The starting design is an antibody Fv directed at a peptidoglycan-binding domain-containing protein from Azospirillum, of which the sequence shown may be a single domain. Every binding verdict below derives from a prediction of the interface, so structures and outcomes alike are computed, not measured.

Target sequence: MWQPTSNPSPQPQAVVAPDGDDADRIRQIQAIVGVPQDGHYGPVTHAAVVSWQGAHFLRADGIVGPITAKAMGLR

Starting design: VH: QVHLVQSGSELKKPGASVKVSCKASGYTFTRHSIKWVRQAPGQGLEWMGWIFPGTRAPAYAQGFTGRFVFSLDTSVDTAFLEISSLKTEDTGIYYCATMLFSINLVTGKYNGEYDVWGRGTLVTVSS VL: QSVLTQPPSASGTPGQSVNISCSGSSSNIGRNNVYWYQQLPGTAPKLLIYRNNQRPSGVPDRFSGSKSDTSASLAISGLRSEDEADYYCATGDTDGAVQLFGGGTKLTVL

The two are predicted to dock like this:
């Protein structure tokens, strides 16, 4: 039985809170688009990416794919 | 309050180089890209590309990937366009521009979007 | 290769409405936002419309933008003599890998 993890149990270590390459990359994206850098690609981050892409004549789909990442200076 | 101040006109011979500056003030320089646009005499606007100061990443439009270099000095909030091996076809007005916005931290949507342009820098390449 | 086509000129009399078209393709207008710029004689361009149909602060509501499939339109209602300018559409192509301006439309107000 799948149990929902509503546990925000932030382990006290920095490794847990900012864990994984994905979370670090999401925080980089969040810094670029000007939203809180919580490492969570939620609705606010998505909307900010859409707006950033539009301001740069990119396809404004809210997805940081290869073209958007290159424009942002990410690899 | 927001300004992009461009360097003055340039008169150059073919084969020389030129470096146009674009000094920004009144906003957070690292948040917004500097876009470069060329306009040859009597012609329309031509998109050259941009540079994003937050990561220093440039993006060049097709046709501008060779002799054209975008650069930055973030210590003085200034962007540069350098054109090497100048040709008479490079004659024109070179604009820098940025699109400014505020962000709604609840929705993530940009609002109040507007642009700011420099006055342009005339580069004349003549033998 | 990728081109945004605008009529080279348009005209109207004060108080009329005019539309300026911008024709593109599925790879540019069809999948990317459209922007419109006004360039008054001897001045830098100014953004009139962003993201298809949005107006920056300070742009009067008699300027409006729309897009359908692979084309876009700038509508100017209640024409005034100060609207005499060049108008450019712009968009990205191939998911923004290429950026384009239209050739421009010179609007004359009689």
């Amino acid at each position: 039985m799948w149990q929902p993890t509503s546990n925000p149990s932030p382990q006290p270590q920095a490794v847990v809170a900012p864990d994984g390459d994905d979370a670090d990359r999401i925080r980089q994206i969040q810094a670029i688009v000007g939203v809180p850098q919580d490492g969570h690609y939620g609705p606010v981050t998505h909307a900010a990416v859409v707006s950033w892409q539009g301001a740069h004549f990119l396809r404004a789909d809210g997805i940081v794919g290869p073209i958007t990442a290159k424009a942002m200076g990410l690899r | 309050q927001v300004h992009l101040v461009q360097s003055g006109s340039e008169l150059k011979k073919p084969g020389a180089s030129v470096k146009v500056s674009c000094k920004a003030s009144g906003y957070t320089f690292t948040r917004h890209s500097i876009k470069w646009v060329r306009q040859a005499p009597g012609q329309g606007l031509e998109w050259m590309g941009w540079i994003f100061p937050g990561t220093r990443a440039p993006a060049y439009a097709q046709g501008f990937t060779g002799r054209f270099v975008f650069s930055l000095d973030t210590s003085v909030d200034t962007a540069f366009l350098e054109i090497s091996s100048l040709k008479t076809e490079d004659t024109g007005i070179y604009y820098c521009a940025t699109m400014l916005f505020s962000i709604n931290l609840v929705t993530g949507k940009y609002n109040g979007e507007y642009d700011v342009w420099g006055r342009g820098t005339l580069v004349t390449v003549s033998s | 290769q990728s081109v945004l086509t605008q009529p080279p000129s348009a005209s109207g009399t004060p108080g009329q409405s005019v539309n300026i078209s911008c024709s593109g393709s599925s790879s540019n207008i069809g999948r990317n936002n459209v922007y419109w710029y006004q360039q008054l004689p001897g001045t830098a361009p100014k953004l009139l419309i962003y993201r298809n149909n949005q107006r920056p602060s300070g742009v009067p509501d008699r300027f409006s933008g729309s897009k359908s499939d692979t084309s876009a339109s700038l509508a100017i209602s209640g024409l005034r003599s100060e609207d005499e300018a060049d108008y450019y559409c712009a968009t990205g192509d191939t998911d923004g890998a290429v950026q384009l301006f239209g050739g421009g439309t010179k609007l004359t107000v009689l």

Numbering is sequential along each chain. Binder residues carry VH or VL, and unprefixed residues belong to the target.

The Fv sits against a target helix bearing Ser51, Trp52, Ala55 and His56, and the following loop with Phe57 and Arg59. VH Ser33 hydrogen-bonds to His56, and VH Lys35 to the Ala55 backbone. VH Trp47, VL Tyr35 and VL Gln99 surround Phe57, while CDR-H2 reaches Ile32, Ala71 and Met72. From CDR-H3, VH Gly108 hydrogen-bonds with Ala48, and VH Tyr110 with Val33 and Ser51.

## Round 1: VH Gly108Ala

VH Gly108Ala, in CDR-H3, is predicted to boost binding over the starting design. The glycine's backbone hydrogen bond with Ala48 gives way to alanine packing against Pro43 and Val44, and VL Asp95 gains a backbone hydrogen bond with Arg59. A methyl group probably suits this small nonpolar patch and may also restrain the loop. This variant becomes the running best.

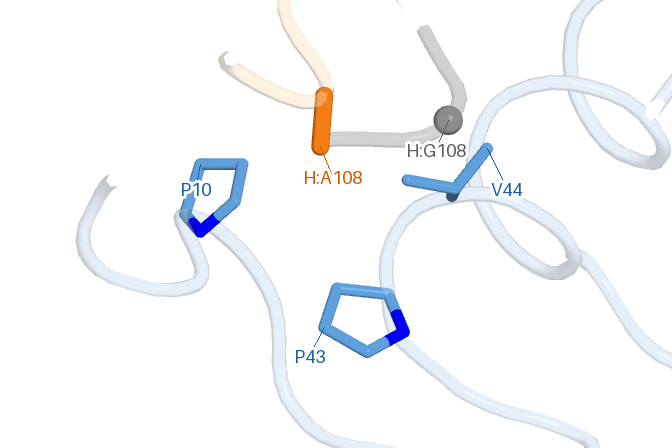
VH Gly108Ala near Pro10, Pro43 and Val44, with the old binder laid onto the new pose, the old side chain gray, the new one orange and target residues blue. These views use one predicted model apiece and draw its polar contacts as dashes; a bond that most other predictions lack is treated as absent in the text.

## Round 2: VL Gln99Glu

In CDR-L3, VL Gln99Glu is computed to be strongly unfavorable. Both side chains lie against Phe57, but the variant loses the hydrogen bonds from VH Lys35 to the Ala55 backbone and from VL Asn32 to the Arg59 backbone. VL Ala90 also leaves Phe57. A negative charge is plausibly costly beside this nonpolar ring.

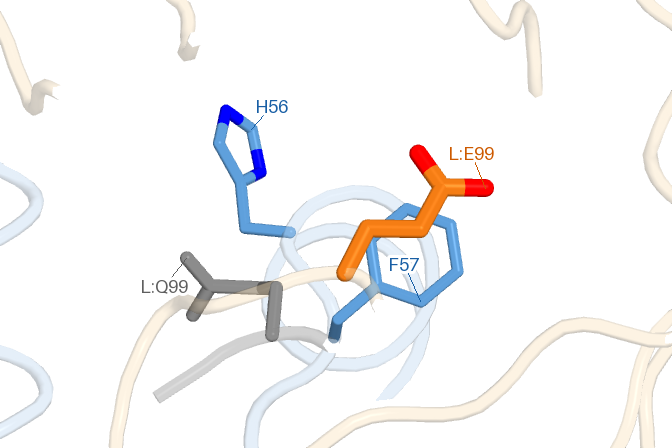
VL Gln99Glu with His56 and Phe57.

## Round 3: VL Ala90Gln

VL Ala90Gln, also in CDR-L3, is predicted to diminish binding sharply. Glutamine keeps the alanine's contact with Phe57, and VH Lys35 and VL Gln99 form new contacts with that residue. However, VH Thr55 parts from Ile32, and VL Asn32 loses its bond to Arg59. The longer side chain may crowd the space around Phe57.

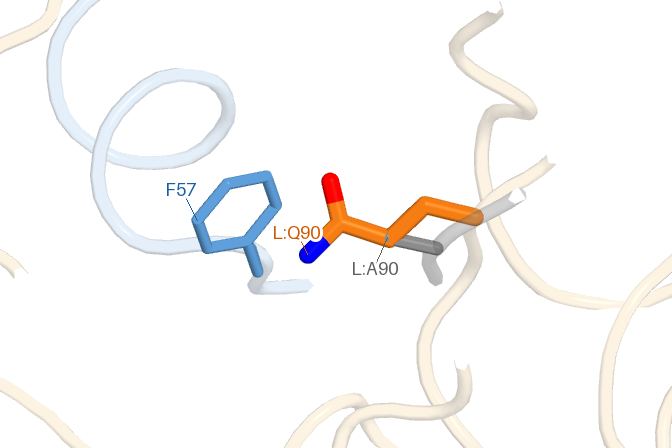
VL Ala90Gln beside Phe57.

## Round 4: VL Thr91Leu

The CDR-L3 substitution VL Thr91Leu is computed to be unfavorable. Threonine only grazes Phe57, and leucine finds no lasting target contact. The pose shifts, with VH Lys35 meeting Phe57 and VH Tyr110 meeting Val50, while VL Asn32 and VL Asp95 both lose their bonds to Arg59. The effect is probably indirect, acting through loop shape.

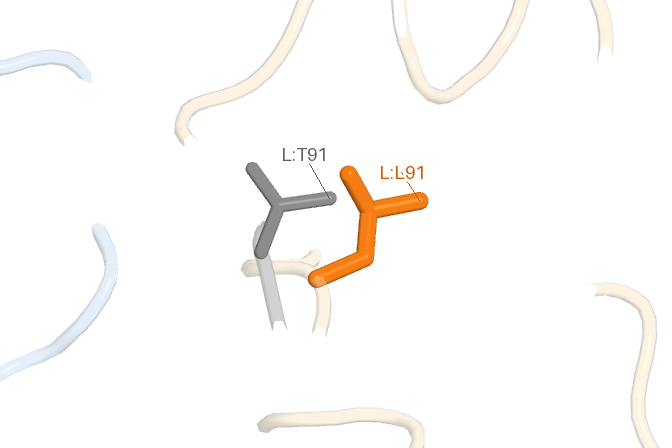
VL Thr91Leu, with no target residue close enough to draw.

## Round 5: VH Phe101Ile

Binding is predicted to diminish with VH Phe101Ile in CDR-H3. The phenylalanine covers Ser51, Trp52 and Ala55, whereas isoleucine reaches only Ser51, and nearby VH Ile103 loses Ala47. A flat ring appears to span this helix face better than a shorter, branched side chain.

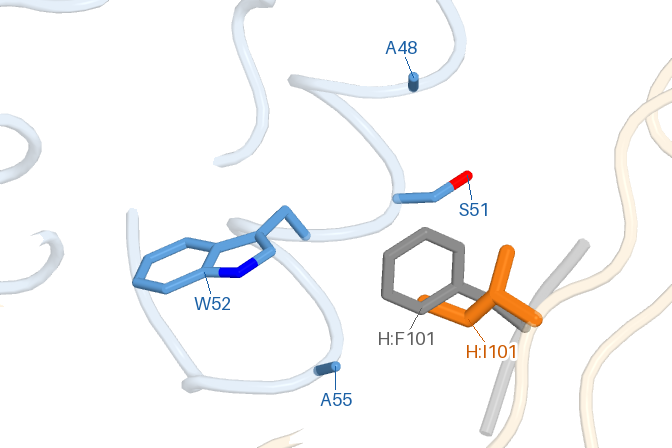
VH Phe101Ile with Ala48, Ser51, Trp52 and Ala55.

## Round 6: VH Ser102Lys

At the next CDR-H3 position, VH Ser102Lys is computed to be roughly neutral. Neither serine nor lysine engages the target consistently, so the added charge has no evident partner there. VH Trp50 loses its contact with Ala71 at little apparent cost. The running best keeps serine.

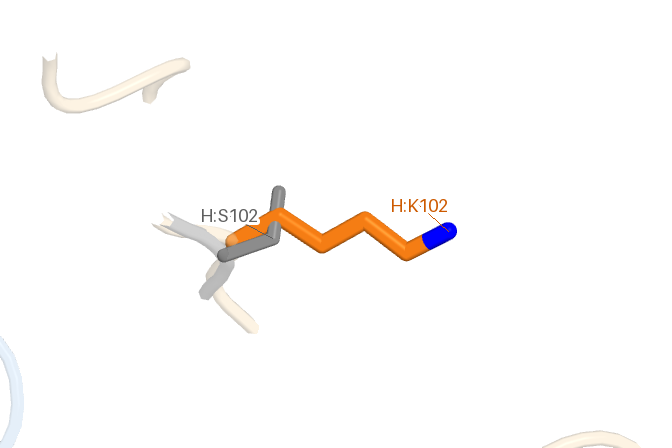
VH Ser102Lys, with no target residue within drawing range.

## Round 7: VL Asn32Asp

VL Asn32Asp, in CDR-L1, is predicted to diminish binding. Asparagine hydrogen-bonds to the Arg59 backbone, but aspartate holds no stable contact despite the arginine's opposite charge. The pose moves, VL Asp95 loses its own bond to Arg59, and VL Ala90 leaves Phe57. The amide probably serves as a hydrogen-bond donor, a role that a carboxylate cannot fill.

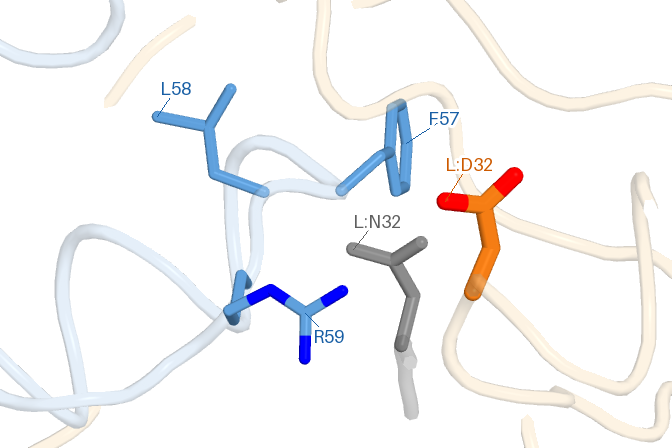
VL Asn32Asp with Phe57, Leu58 and Arg59.

## Round 8: VH Ala57Lys

VH Ala57Lys in CDR-H2 is computed to be highly unfavorable. Alanine lightly brushes Ala71, Met72 and Gly73, while lysine settles on no target residue. Neighboring VH Thr55 loses both its Ile32 packing and its hydrogen bond to the Met72 backbone, and the VL Asn32 bond to Arg59 disappears. A long, charged side chain likely keeps this loop from seating closely.

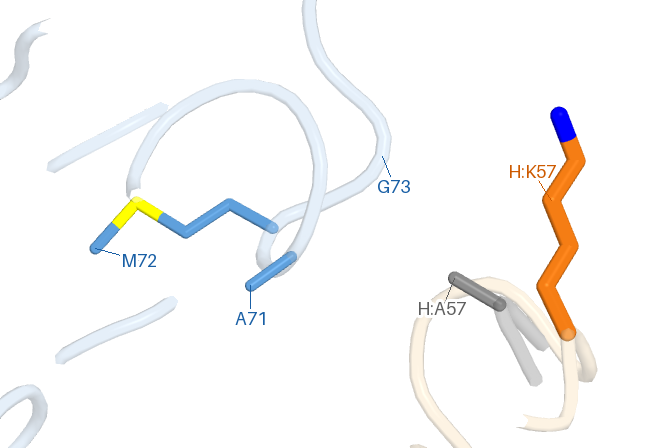
VH Ala57Lys near Ala71, Met72 and Gly73.

## Round 9: VL Asp95Tyr

Changing CDR-L3 by VL Asp95Tyr is predicted to diminish binding. Aspartate rests against Arg59 and shares a backbone hydrogen bond with it; tyrosine gives up both for a glancing contact with Ile67. The VL Asn32 bond to Arg59 and the VL Ala90 contact with Phe57 also go. A compact acidic residue may be better at holding this loop beside the arginine.

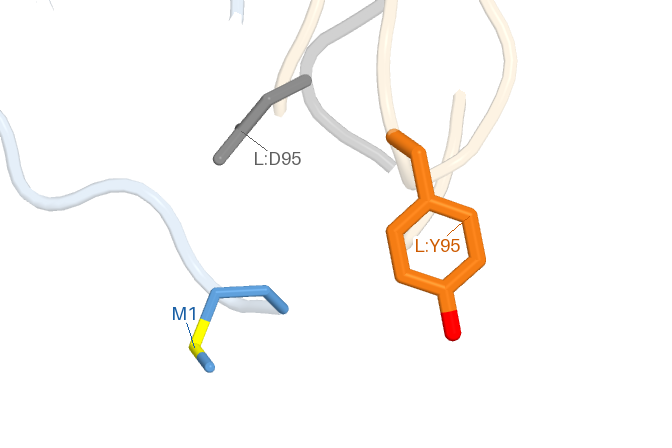
VL Asp95Tyr with Met1, the old binder laid onto the new pose.

## Round 10: VH Tyr110Leu

VH Tyr110Leu, in CDR-H3, is computed to be favorable. In the running best, the tyrosine packs against Ser51 but no longer makes the hydrogen bonds it had in the starting design. Leucine touches Ser51 only faintly, and nothing is gained elsewhere, so the contacts do not explain the improvement. The substitution joins VH Ala108 in the new running best.

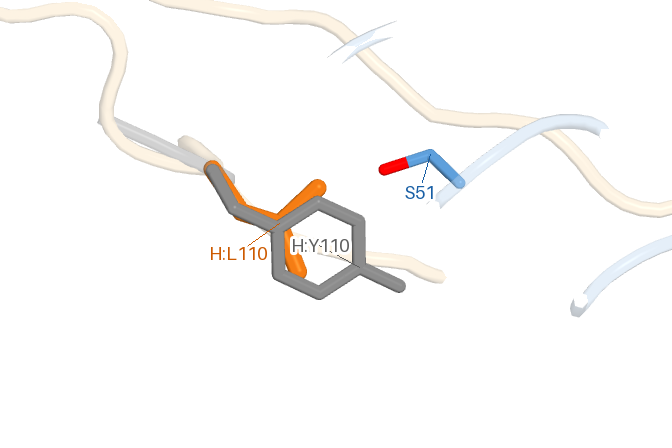
VH Tyr110Leu beside Ser51.

## Round 11: VL Gln99Glu

Applied to the updated running best, VL Gln99Glu is computed to be unfavorable, though less severely than in round 2. Glutamate again preserves the glutamine's contact with Phe57, and VL Ala97 picks up Leu58. Yet VH Trp47 and VL Ala90 both lose Phe57, and the VH Lys35 bond to Ala55 breaks again. That recurring loss suggests the carboxylate may divert the lysine from the target.

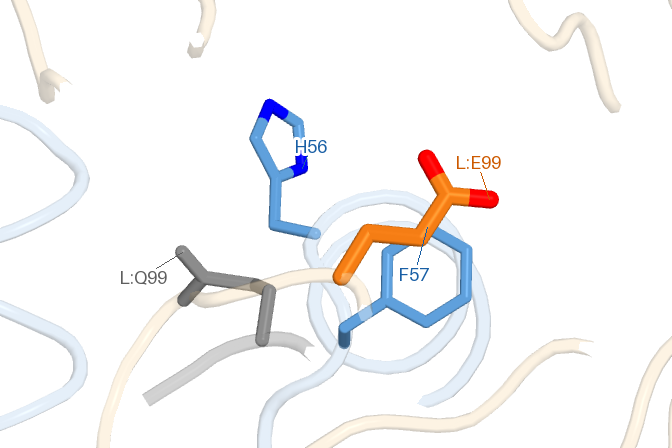
VL Gln99Glu with His56 and Phe57.

## Round 12: VH Ser33Thr

The conservative CDR-H1 substitution VH Ser33Thr is predicted to diminish binding. Threonine hydrogen-bonds to His56 and packs against it, just as serine does. The contacts leave the decline unexplained, although the extra methyl group may fit poorly beside the histidine.

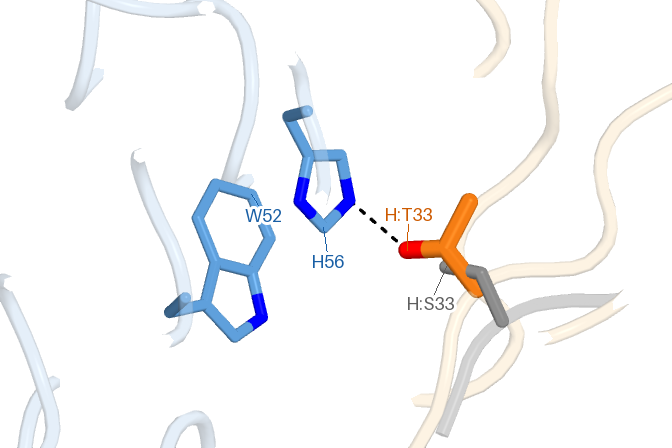
VH Ser33Thr with Trp52 and His56.

## Round 13: VH Ser33Gly

At the same position, VH Ser33Gly is computed to be markedly unfavorable. The serine's side-chain bond and packing with His56 are replaced by a lone backbone hydrogen bond. New contacts form with Trp52, Phe57 and Ala71, but VH Phe52 and VH Thr55 both release Ile32, and VH Lys35 loses Ala55. Together with round 12, this suggests that the site prefers a hydroxyl on the smallest possible side chain.

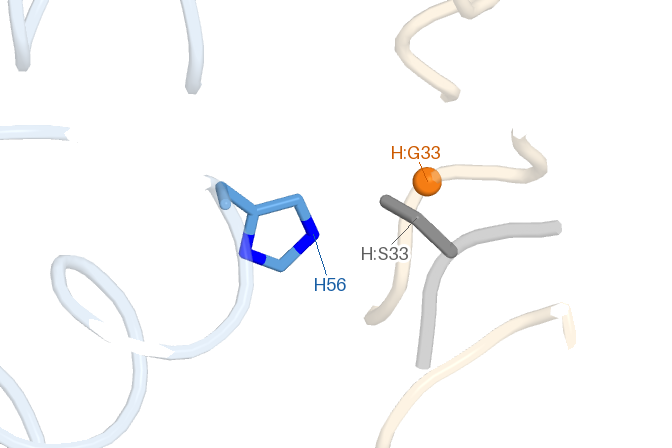
VH Ser33Gly beside His56.

## Round 14: VH Phe101Leu

A large drop in binding is predicted for VH Phe101Leu in CDR-H3. Phenylalanine contacts Ser51 and Trp52 in the running best, while leucine retains only Ser51, and VL Arg51 loses its hydrogen bond to that serine. Leucine and isoleucine both miss Trp52, which points to a need for the ring's reach and shape beyond hydrophobicity alone.

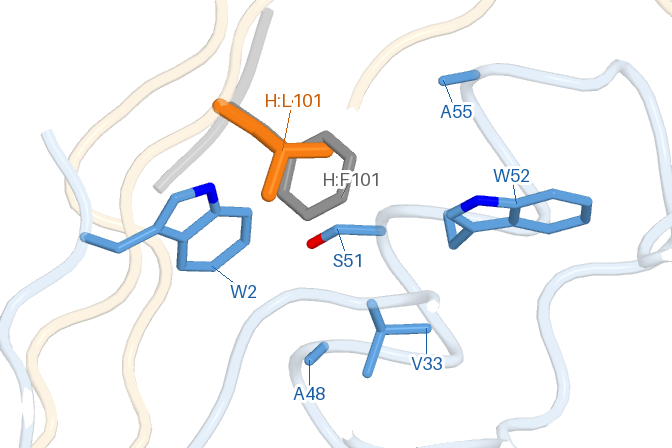
VH Phe101Leu with Val33, Ala48, Ser51, Trp52 and Ala55.

## Round 15: VH Ala108Trp

VH Ala108Trp, in CDR-H3, is predicted to diminish binding substantially. Alanine sits against Pro43 and Val44; tryptophan keeps Val44 but trades Pro43 for Pro8, near the target's N terminus. Since alanine is favored over both glycine and tryptophan, the patch seems to accommodate a methyl group much better than a bulky indole.

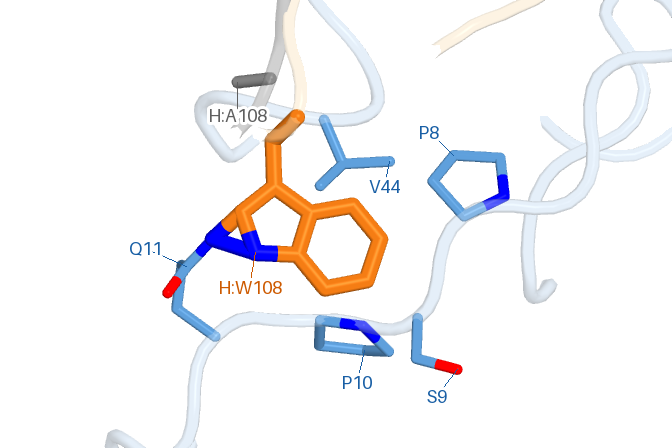
VH Ala108Trp with Pro8, Ser9, Pro10, Gln11 and Val44, the old binder laid onto the new pose.

## Round 16: VL Gly92Thr

In CDR-L3, VL Gly92Thr is computed to be very unfavorable. Glycine skims Phe57, whereas threonine hydrogen-bonds to its backbone and packs against both Phe57 and Leu58. VL Arg31 gains a bond to Arg59, but those from VL Asn32 and VL Asp95 are lost. The added side chain may displace the light-chain loops enough to outweigh its own new contacts.

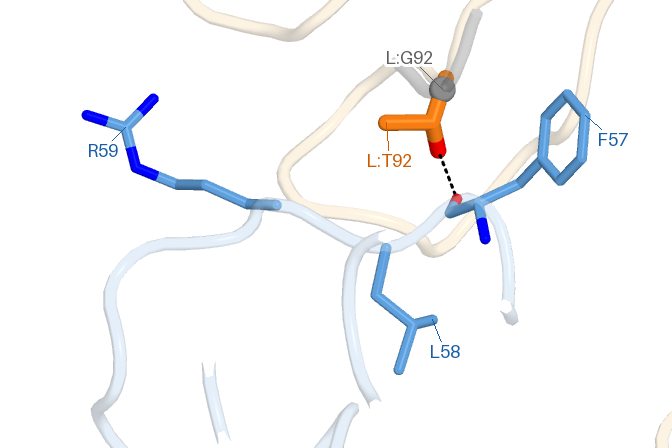
VL Gly92Thr with Phe57, Leu58 and Arg59, the old binder laid onto the new pose.

## Final design

The overall best is the round 10 design, carrying VH Gly108Ala and VH Tyr110Leu. It is predicted to bind far better than the starting design, with moderate confidence in the modelled interface.

Final sequence: VH: QVHLVQSGSELKKPGASVKVSCKASGYTFTRHSIKWVRQAPGQGLEWMGWIFPGTRAPAYAQGFTGRFVFSLDTSVDTAFLEISSLKTEDTGIYYCATMLFSINLVTAKLNGEYDVWGRGTLVTVSS VL: QSVLTQPPSASGTPGQSVNISCSGSSSNIGRNNVYWYQQLPGTAPKLLIYRNNQRPSGVPDRFSGSKSDTSASLAISGLRSEDEADYYCATGDTDGAVQLFGGGTKLTVL

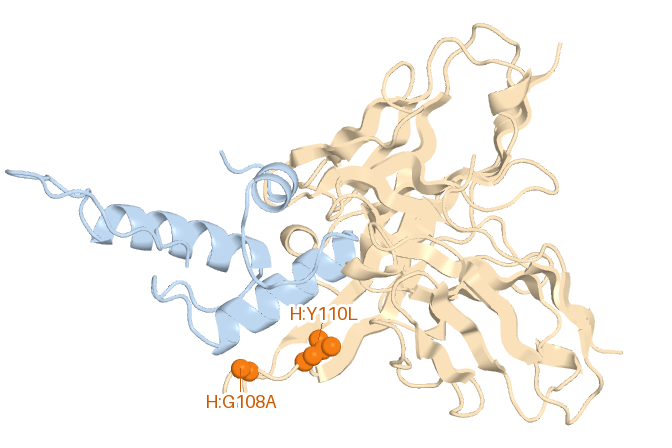
The whole final complex, with the target pale blue, the binder pale orange and side chains that differ from the start as orange spheres.

## What the predictions favor

Along the target's helices, the predictions favor a closely matched side chain at each site: serine at VH 33 for His56, an aromatic ring at VH 101 for Ser51 and Trp52, and alanine at VH 108 for Pro43 and Val44. Small VH Ala57 appears to let VH Thr55 reach Ile32 and Met72. Leucine is preferred to tyrosine at VH 110 for reasons that remain unclear, and VH 102 tolerates lysine.

Around Phe57, they favor a compact, uncharged CDR-L3 lining of VL Ala90, VL Thr91, VL Gly92 and VL Gln99, with VH Lys35 bonded to the nearby Ala55 backbone. The Arg59 backbone is best served by the amide of VL Asn32 and the backbone of VL Asp95.

The changes to avoid are added bulk at the small positions, acidic residues at VL 32 or VL 99, and removal of the VH Ser33 hydroxyl or the VH Phe101 ring. In these models, a new local contact often fails to compensate for hydrogen bonds lost elsewhere in the interface.